Antibody design review: bacterial D,D-heptose 1,7-bisphosphate phosphatase

Target, D,D-heptose 1,7-bisphosphate phosphatase: MEKNNCIMTKKYIFLDRDGVIFKYRQNRYVNCVDDIEYIDGSLLALKKLHSAGVSVIVISNQAGVGKGLMMTEALSKITERMLDDAAKAGGEILDVFYCTHNVDENCDCRKPRPGLIFSAAKKYGFDPSKTYLIGDNISDIEAGRNGGCKTILVKTGNAALKPSDEWTAKPDFIEPDLLSAVKRVLNEDFGLI

Starting Fv, with VH and VL each numbered sequentially: VH: QVQLVQSGAEVKKPGSSVKVSCKASGYTFTVSHINWVRQAPGQGLEWMGRVNVFYGKTDYAEKFKKRVTITADKSTSTAYMELSSLRSEDTAVYYCARELLWSNALDYWGQGTLVTVSS VL: EIVLTQSPDFQSVTPKEKVTITCSANSAISDVYWYQQKPDQSPKLWVHGTSNLASGVPSRFSGSGSGTDFTLTINSLEAEDAATYYCHHYYNLPLTFGGGTKVEIK

A model of the two together, with the target as the first chain:
């Protein structure tokens, strides 16, 4: 009897969407495909993660759907474009987890609550403490800590404007952008270039 | 208007195969799973498996894993379920159902396809 | 594998009375999802994420529960509510259903 013991440990990472992959729109939100703009280097970051065998899971609050401000189909088209653009750039987004509740629905999935992290970890059978959450907002960092992840705050969104002593959760690392954050993750915890 | 329209009823002999189609319209097909659920006469719902339409990746219930193949054709917005080595206990109504990638719900169902396996 | 056990299998209820349907998992799960099925029809999503009513579902329906025990309640039964109700989970694979609870008008 011949046993095949080639074990490839699947590795995962959580990325916020707005302010991490997409440019943050301070006065307007991403409500349609035409609103999509990528942060410089974000598609390359997705390529580097894919090439290193790290599976990307996007988590995002999308309360506009629950408020009736955005149609579910619009979110679907934005998501299709994001998946397609990542694939064309040589990357891959394994899955997306959105909280589409209205803010007053008291759900457990809206960040800073960790429900989306737990849902993804259960779905793919991994320990969140073995990965990172990369976000642009302190609510992302708080969600990551509540979920047991290591956390990286990127400066491509709005949250870096607050003094660090007012933060409800402190990130484990701060990086300028997603590409820099990914290079850190690949060099330090996954032993890859 | 989201619709899932399935192929028509089939009568099959034991040992043969059946391939049921599920044509989707009114939504972005690729950002979904298509799930297949069957219901034997007078019985409950039984999940068979699903396909991630964007990547073509599948998950199968262990009971069906050796006999079922679930596929999706992006160009025609159509999913397929093929069940081989049919037995009389495979007589059931077969449903396709949409699962949006970020939801854990089967929010739209096809009309069902009756497959009758008789010797 | 998660096994969902529904109770009762069947109930016949006088109009306007309360209906309670339970769904018990053999180990803790995060949420259940409820489907309504009328004879010769496809199932319809009725409640998602344990307590959130699907679009068009009357407010007389409510869902609750956590851990291993979940409930679908109809607080005042109407004639159109006569159907079979199934609970369902997405905790892990396979994505199993409960055995169903048939509700009839007495």
């Amino acid at each position: 009897m011949e046993k095949n013991n080639c074990i490839m440990t699947k590795k995962y990472i959580f990325l916020d969407r707005d302010g991490v992959i997409f440019k943050y729109r301070q006065n307007r939100y991403v409500n349609c495909v035409d609103d999509i703009e990528y942060i410089d280097g974000s598609l390359l970051a997705l390529k580097k993660l894919h090439s290193a065998g790290v599976s990307v899971i996007v988590i995002s609050n999308q309360a506009g759907v629950g408020k009736g401000l955005m149609m579910t189909e619009a979110l679907s088209k934005i998501t299709e474009r994001m998946l397609d653009d990542a694939a064309k750039a040589g990357g891959e987004i394994l899955d997306v987890f959105y909280c589409t509740h209205n803010v007053d629905e008291n759900c457990d999935c809206r960040k800073p609550r960790p429900g989306l992290i737990f849902s993804a970890a259960k779905k793919y059978g991994f320990d969140p403490s073995k990965t990172y959450l990369i976000g642009d907002n302190i609510s992302d960092i708080e969600a990551g800590r509540n979920g047991g992840c290591k956390t990286i705050l990127v400066k491509t969104g709005n949250a870096a404007l607050k003094p660090s002593d007012e933060w409800t959760a402190k990130p484990d690392f701060i990086e300028p952008d997603l590409l820099s954050a990914v290079k850190r993750v690949l060099n330090e915890d996954f032993g890859l270039i | 208007q989201v619709q899932l329209v399935q192929s028509g009823a089939e009568v099959k002999k034991p040992g043969s195969s059946v391939k049921v189609s599920c044509k989707a319209s009114g939504y972005t097909f690729t950002v979904s799973h298509i799930n297949w659920v069957r219901q034997a006469p007078g019985q409950g719902l039984e999940w068979m498996g699903r396909v991630n339409v964007f990547y073509g990746k599948t998950d199968y219930a262990e009971k069906f894993k050796k006999r079922v193949t679930i596929t999706a054709d992006k160009s025609t917005s159509t999913a397929y379920m093929e069940l081989s080595s049919l037995r009389s206990e495979d007589t059931a109504v077969y449903y396709c159902a949409r699962e949006l990638l970020w939801s854990n719900a089967l929010d739209y169902w096809g009309q069902g396809t009756l497959v009758t396996v008789s010797s | 594998e998660i096994v969902l056990t529904q109770s009762p299998d069947f109930q016949s209820v006088t109009p306007k009375e309360k209906v309670t349907i339970t769904c018990s998992a053999n180990s803790a799960i995060s949420d259940v999802y409820w489907y309504q099925q009328k004879p010769d029809q496809s199932p319809k999503l009725w409640v998602h994420g344990t307590s959130n009513l699907a679009s068009g579902v009357p407010s007389r329906f409510s869902g609750s529960g956590s851990g291993t025990d979940f409930t679908l309640t109809i607080n005042s039964l109407e004639a159109e509510d006569a159907a079979t109700y199934y609970c369902h989970h997405y905790y892990n694979l396979p994505l199993t259903f409960g055995g169903g609870t048939k509700v009839e008008i007495k």

All structures and outcomes here were predicted by computation, and none was confirmed by experiment.

The first design combined VH Leu101 to Pro, VH Trp102 to Ser and VL Ser30 to Arg. In CDR-H3, Trp102 lay against target Leu75, Ser76, Val96, Phe97 and Tyr98, and Leu101 grazed the target; VL Ser30 had no steady partner. Predicted binding was weaker, and no reliable pose emerged. Losing the broad indole ring was a plausible cause, though not an isolated one.

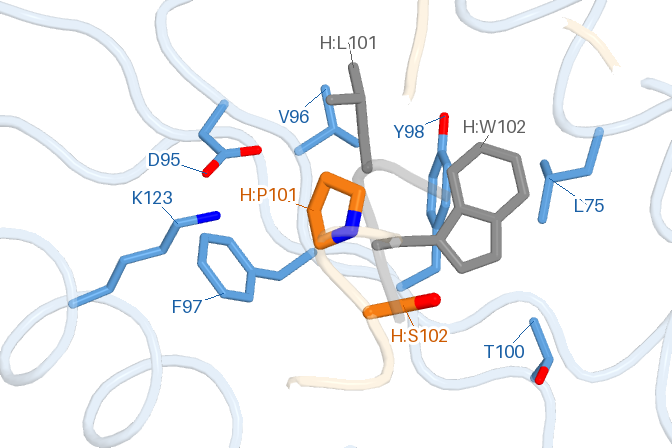
VH Trp102 to Ser and Leu101 to Pro, old side chains gray and new orange, with target residues including Leu75, Val96 and Tyr98 in blue. These views use one predicted model apiece and draw its polar contacts as dashes; the text goes by what most predictions agree on, which may be fewer bonds.

VL Tyr90 to Leu changed a CDR-L3 residue with no settled target contact. The prediction was essentially unchanged. Leucine also found no partner, and the starting design remained the baseline.

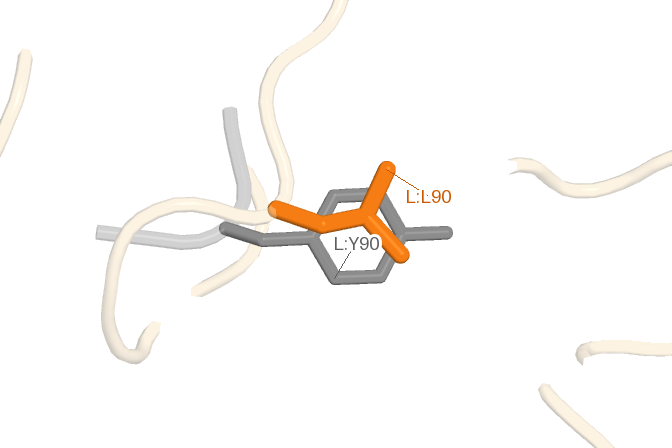
VL Tyr90 to Leu, with no target residue near enough to draw.

Next came VH His33 to Trp, Tyr55 to Arg and Trp102 to Ile. Besides the tryptophan's contacts, these involved His33's light touch on target Lys123 and Tyr55's packing against target Glu92 and Ile93. The design came out behind in the prediction and could not be placed with confidence, possibly because two aromatic anchors went at once.

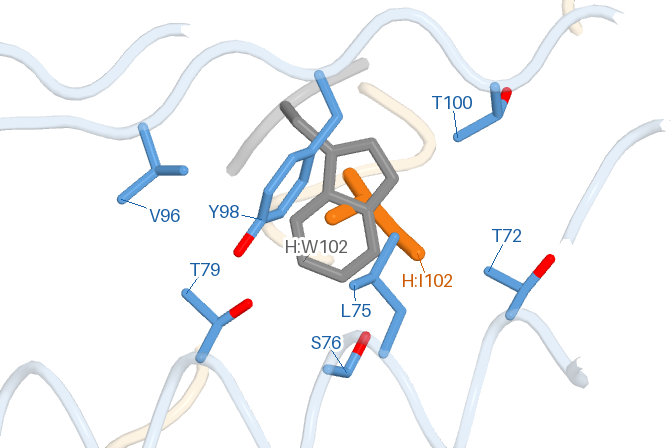
VH Trp102 to Ile near target Leu75, Ser76, Val96 and Tyr98.

VH Lys57 to Asn replaced a CDR-H2 residue that formed a salt bridge with target Glu92. Predicted affinity decreased, and the pose became uncertain. A short, neutral amide cannot supply that charge pairing, which probably explained the loss.

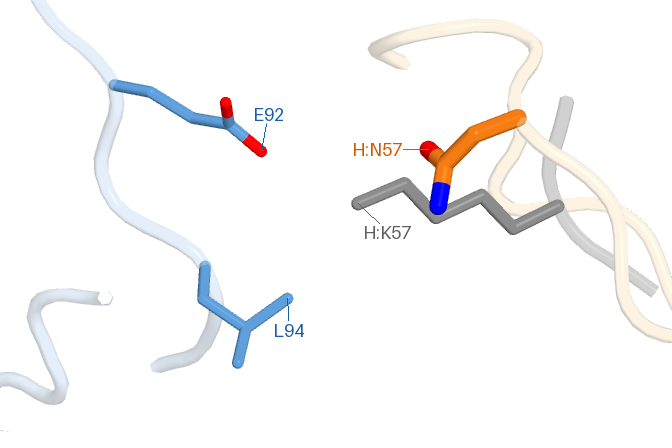
VH Lys57 to Asn beside target Glu92 and Leu94.

Another design joined VH Tyr27 to Met, Thr28 to Ile and Leu101 to Arg. Tyr27 brushed target Glu73, Thr28 hydrogen-bonded to it, and Leu101 skimmed target Leu83, Asp95 and Val96. Predicted binding was weaker, with no dependable pose. Removing the threonine hydroxyl or bringing charge to a largely nonpolar patch may have contributed.

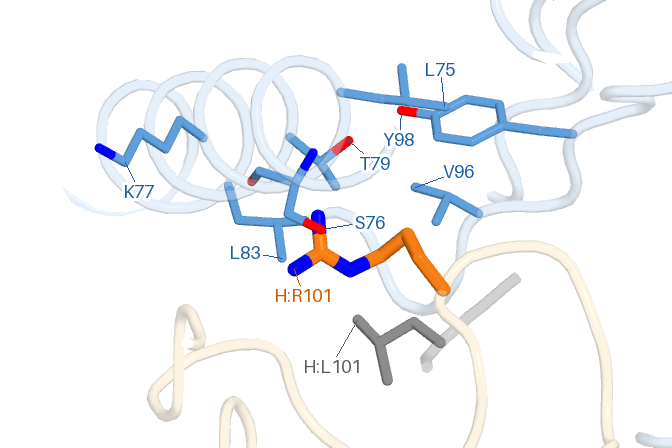
VH Leu101 to Arg, overlaid on the earlier pose, near target Thr79, Leu83 and Val96.

VH His33 to Tyr altered the CDR-H1 residue that just reached target Lys123. Predicted affinity increased, and this became the baseline. Tyrosine hydrogen-bonded to Lys123, suggesting that its longer reach closed a gap histidine had left.

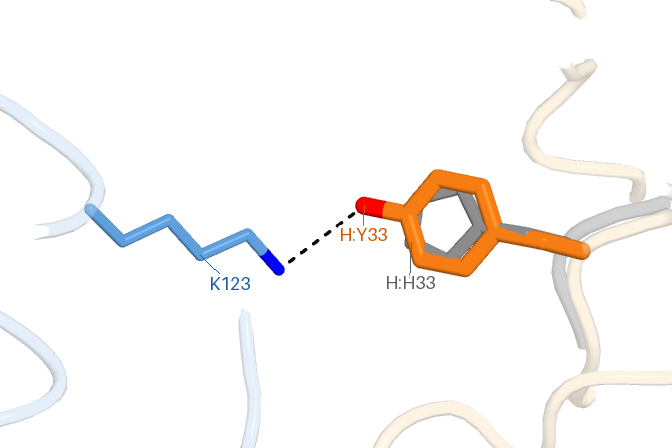
VH His33 to Tyr beside target Lys123.

VH Leu100 to Ile changed a CDR-H3 residue in glancing contact with target Thr72 and Ser76. It came out ahead in the prediction and was carried forward. Its own contacts stayed marginal, but VH Trp102 gained packing against target Thr79, so the beta-branched side chain may have adjusted the loop.

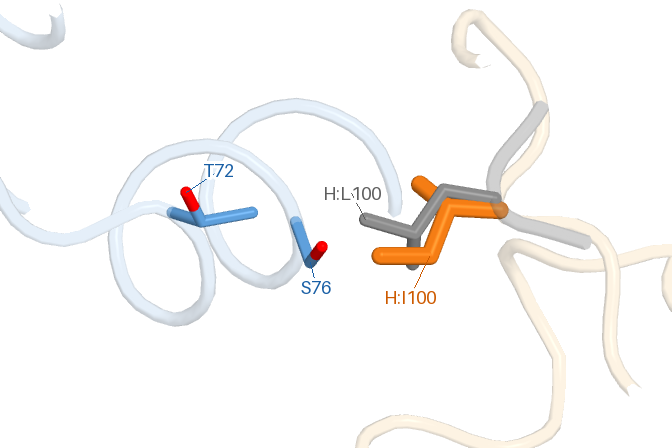
VH Leu100 to Ile near target Thr72 and Ser76.

VH Asn52 to Gln, VL Leu93 to Lys and VL Leu95 to Ile changed CDR-H2 and CDR-L3 residues that had no consistent target partner. Predicted binding was much stronger, and all three entered the baseline. The new residues made no steady contacts either, leaving the gain unexplained.

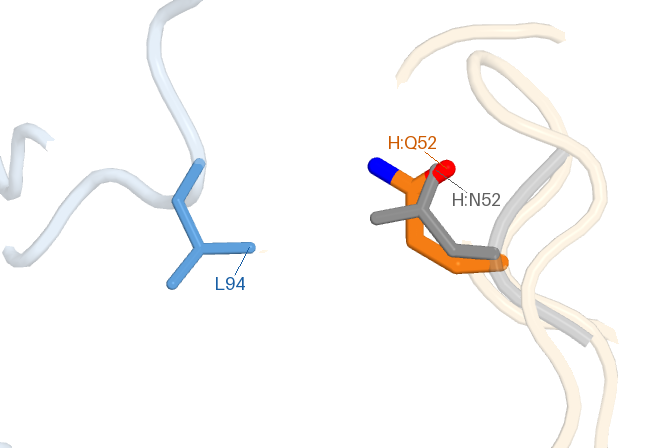
VH Asn52 to Gln near target Leu94.

VH Thr30 to Asn, Arg50 to Pro and Lys57 to Arg followed. Thr30 hydrogen-bonded to target Glu80, Arg50 sat near the similarly charged target Lys123, and Lys57 paired with target Glu92. The design came out behind in the prediction and was dropped. Yet both the hydrogen bond and the salt bridge survived, the like-charge pairing disappeared, and Arg57 added packing against target Leu94. The contacts did not account for the result; proline may have strained the backbone.

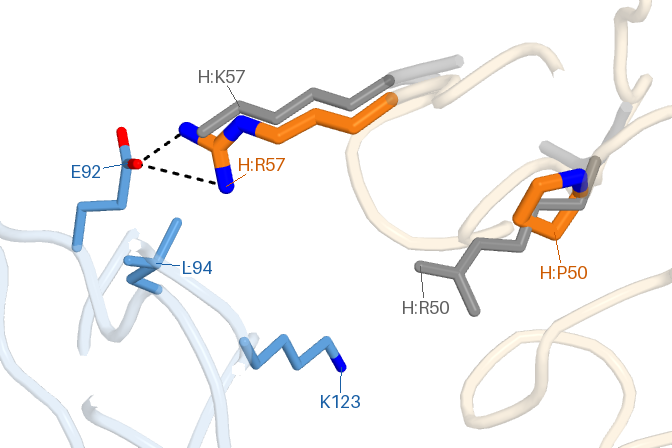
VH Lys57 to Arg and Arg50 to Pro with target Glu92, Leu94 and Lys123.

VH Tyr27 to Asp replaced the CDR-H1 ring that brushed target Glu73. Predicted affinity decreased sharply. Aspartate rested against target Lys77, but neighbouring VH Thr28 lost its hydrogen bonds to target Glu73 and its packing against Glu80. Tyrosine had probably held the loop in position, a role that packing gained elsewhere did not offset.

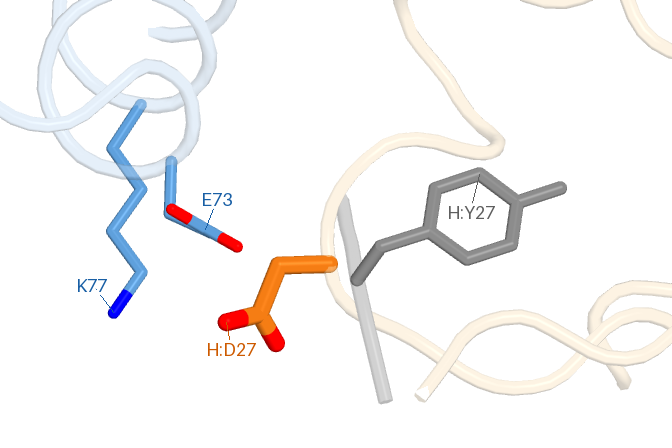
VH Tyr27 to Asp near target Glu73 and Lys77.

VH Ile100 to Leu, a reversion, was combined with VL Tyr90 to Leu and VL Pro94 to Ile. Ile100 grazed target Thr72 and Ser76, Tyr90 by now both packed against and hydrogen-bonded to target Lys123, and Pro94 had no regular partner. Predicted binding was stronger, making this the baseline. Leu90 kept only the packing, but VH Glu99 gained a salt bridge to Lys123, while VH Tyr33 settled against that lysine and hydrogen-bonded to target Tyr124. The smaller leucine may have made room around Lys123, although alone it had made no difference in the starting design, and the credit could not be divided.

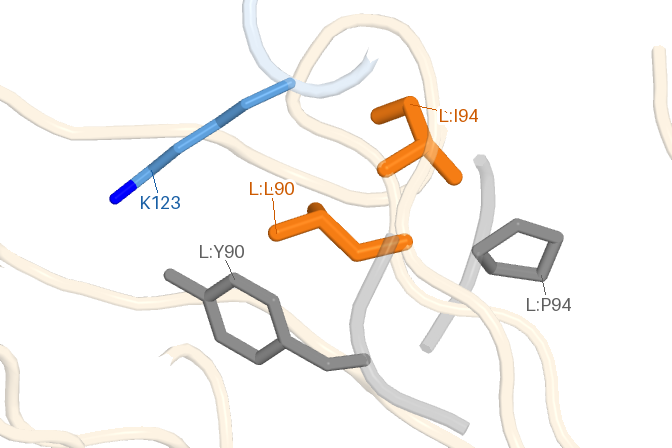
VL Tyr90 to Leu and Pro94 to Ile with target Lys123.

VH Trp102 to His came with VL Tyr91 to Asp and VL Asn92 to Leu. Trp102 occupied its patch around target Val96, Tyr91 lay against target Lys122 and Gly125, and Asn92 made backbone hydrogen bonds with target Lys122 and Lys123. This came out far behind in the prediction. His102 retained only target Phe97, Asp91 lost contact, Leu92 kept only Gly125, and VH Tyr33 lost its bond to Lys123. Damage at both patches likely contributed.

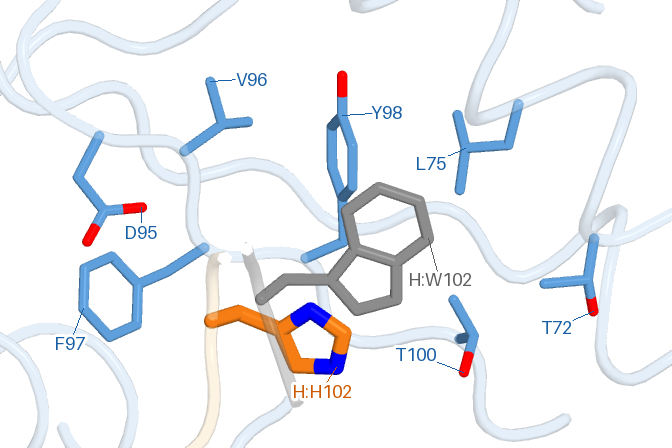
VH Trp102 to His near target Leu75, Val96, Phe97 and Tyr98.

VH Tyr55 to Asp changed the CDR-H2 residue that covered target Glu92 and Ile93 and hydrogen-bonded to the Ile93 backbone. Predicted binding was much weaker, and no trustworthy pose remained. Aspartate presumably gave up the ring's packing while putting negative charge beside Glu92.

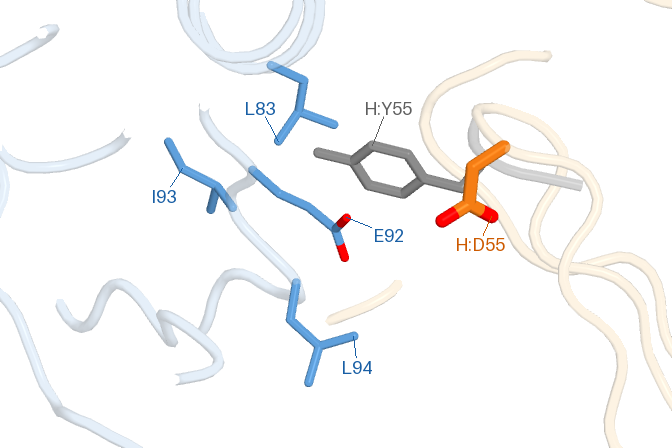
VH Tyr55 to Asp, overlaid on the earlier pose, near target Leu83, Glu92, Ile93 and Leu94.

VL Ser30 to Gly altered a CDR-L1 residue at the edge of target Lys122. Predicted affinity held about level, and the baseline stood. Glycine kept the same faint contact, suggesting that the hydroxyl mattered little.

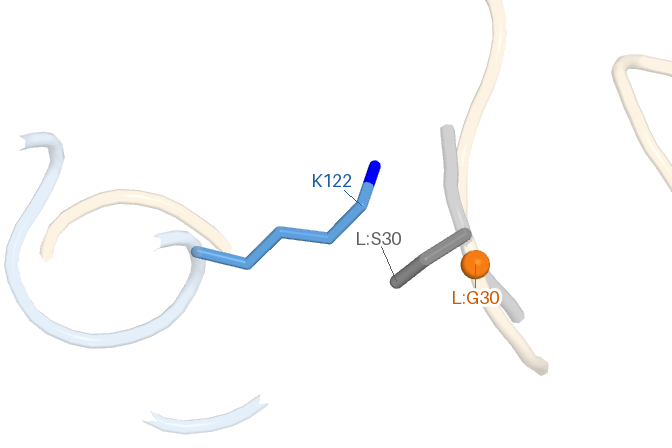
VL Ser30 to Gly beside target Lys122.

VH Leu101 to Val shortened a residue that now rested on target Val96 and bonded through its backbone to target Lys123. The design drew roughly even in the prediction and was not kept. Valine preserved the packing but lost the bond, perhaps balanced by a new one from VH Gln52 to the target Leu94 backbone.

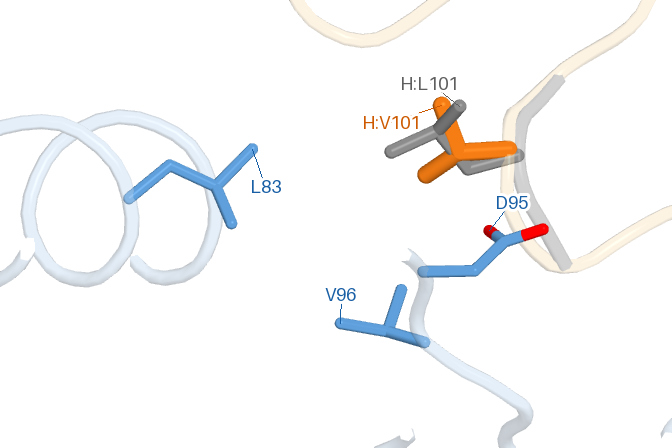
VH Leu101 to Val near target Leu83, Asp95 and Val96.

The best design carried VH His33 to Tyr and Asn52 to Gln, with VL Tyr90 to Leu, Leu93 to Lys, Pro94 to Ile and Leu95 to Ile. Its interface was modelled with confidence, and its predicted binding was much stronger than at the start.

Its sequence: VH: QVQLVQSGAEVKKPGSSVKVSCKASGYTFTVSYINWVRQAPGQGLEWMGRVQVFYGKTDYAEKFKKRVTITADKSTSTAYMELSSLRSEDTAVYYCARELLWSNALDYWGQGTLVTVSS VL: EIVLTQSPDFQSVTPKEKVTITCSANSAISDVYWYQQKPDQSPKLWVHGTSNLASGVPSRFSGSGSGTDFTLTINSLEAEDAATYYCHHLYNKIITFGGGTKVEIK

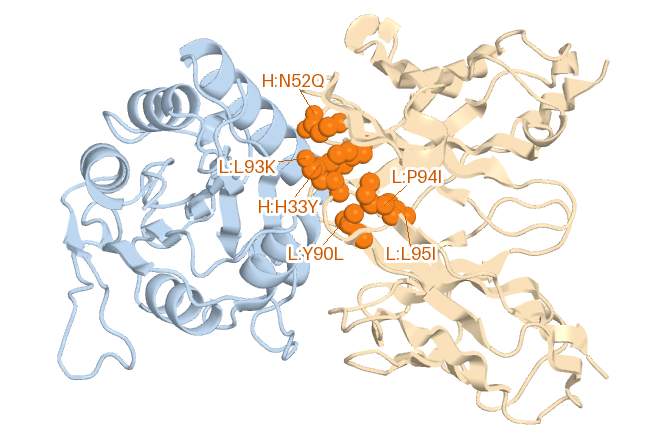
The whole final complex, with the target pale blue, the binder pale orange and the substituted side chains as orange spheres.

Overall, the predictions favored large aromatics on the target's nonpolar surface: VH Trp102 across target Leu75 and Val96 through Tyr98, VH Tyr55 at Ile93, and VH Phe54, never varied, at Leu83. The target's acidic residues were met by hydrogen-bond donors, VH Thr28 for Glu73 and VH Thr30 for Glu80, and by a positive charge, VH Lys57 for Glu92. Target Lys123 became a hub, accepting a hydroxyl from VH Tyr33, a carboxylate from VH Glu99, a hydrogen bond with VH Asn104, packing from VL Leu90 and backbone bonds with VL Asn92 and Lys93.

The predictions tolerated glycine at VL 30 and valine at VH 101. They disfavored aspartate at VH 27 or 55, asparagine at VH 57, and every combination that shrank VH Trp102 or introduced proline. Residues with little direct contact, such as VH 27 and 100, also moved predicted affinity, probably by shaping the loops that carried the interface.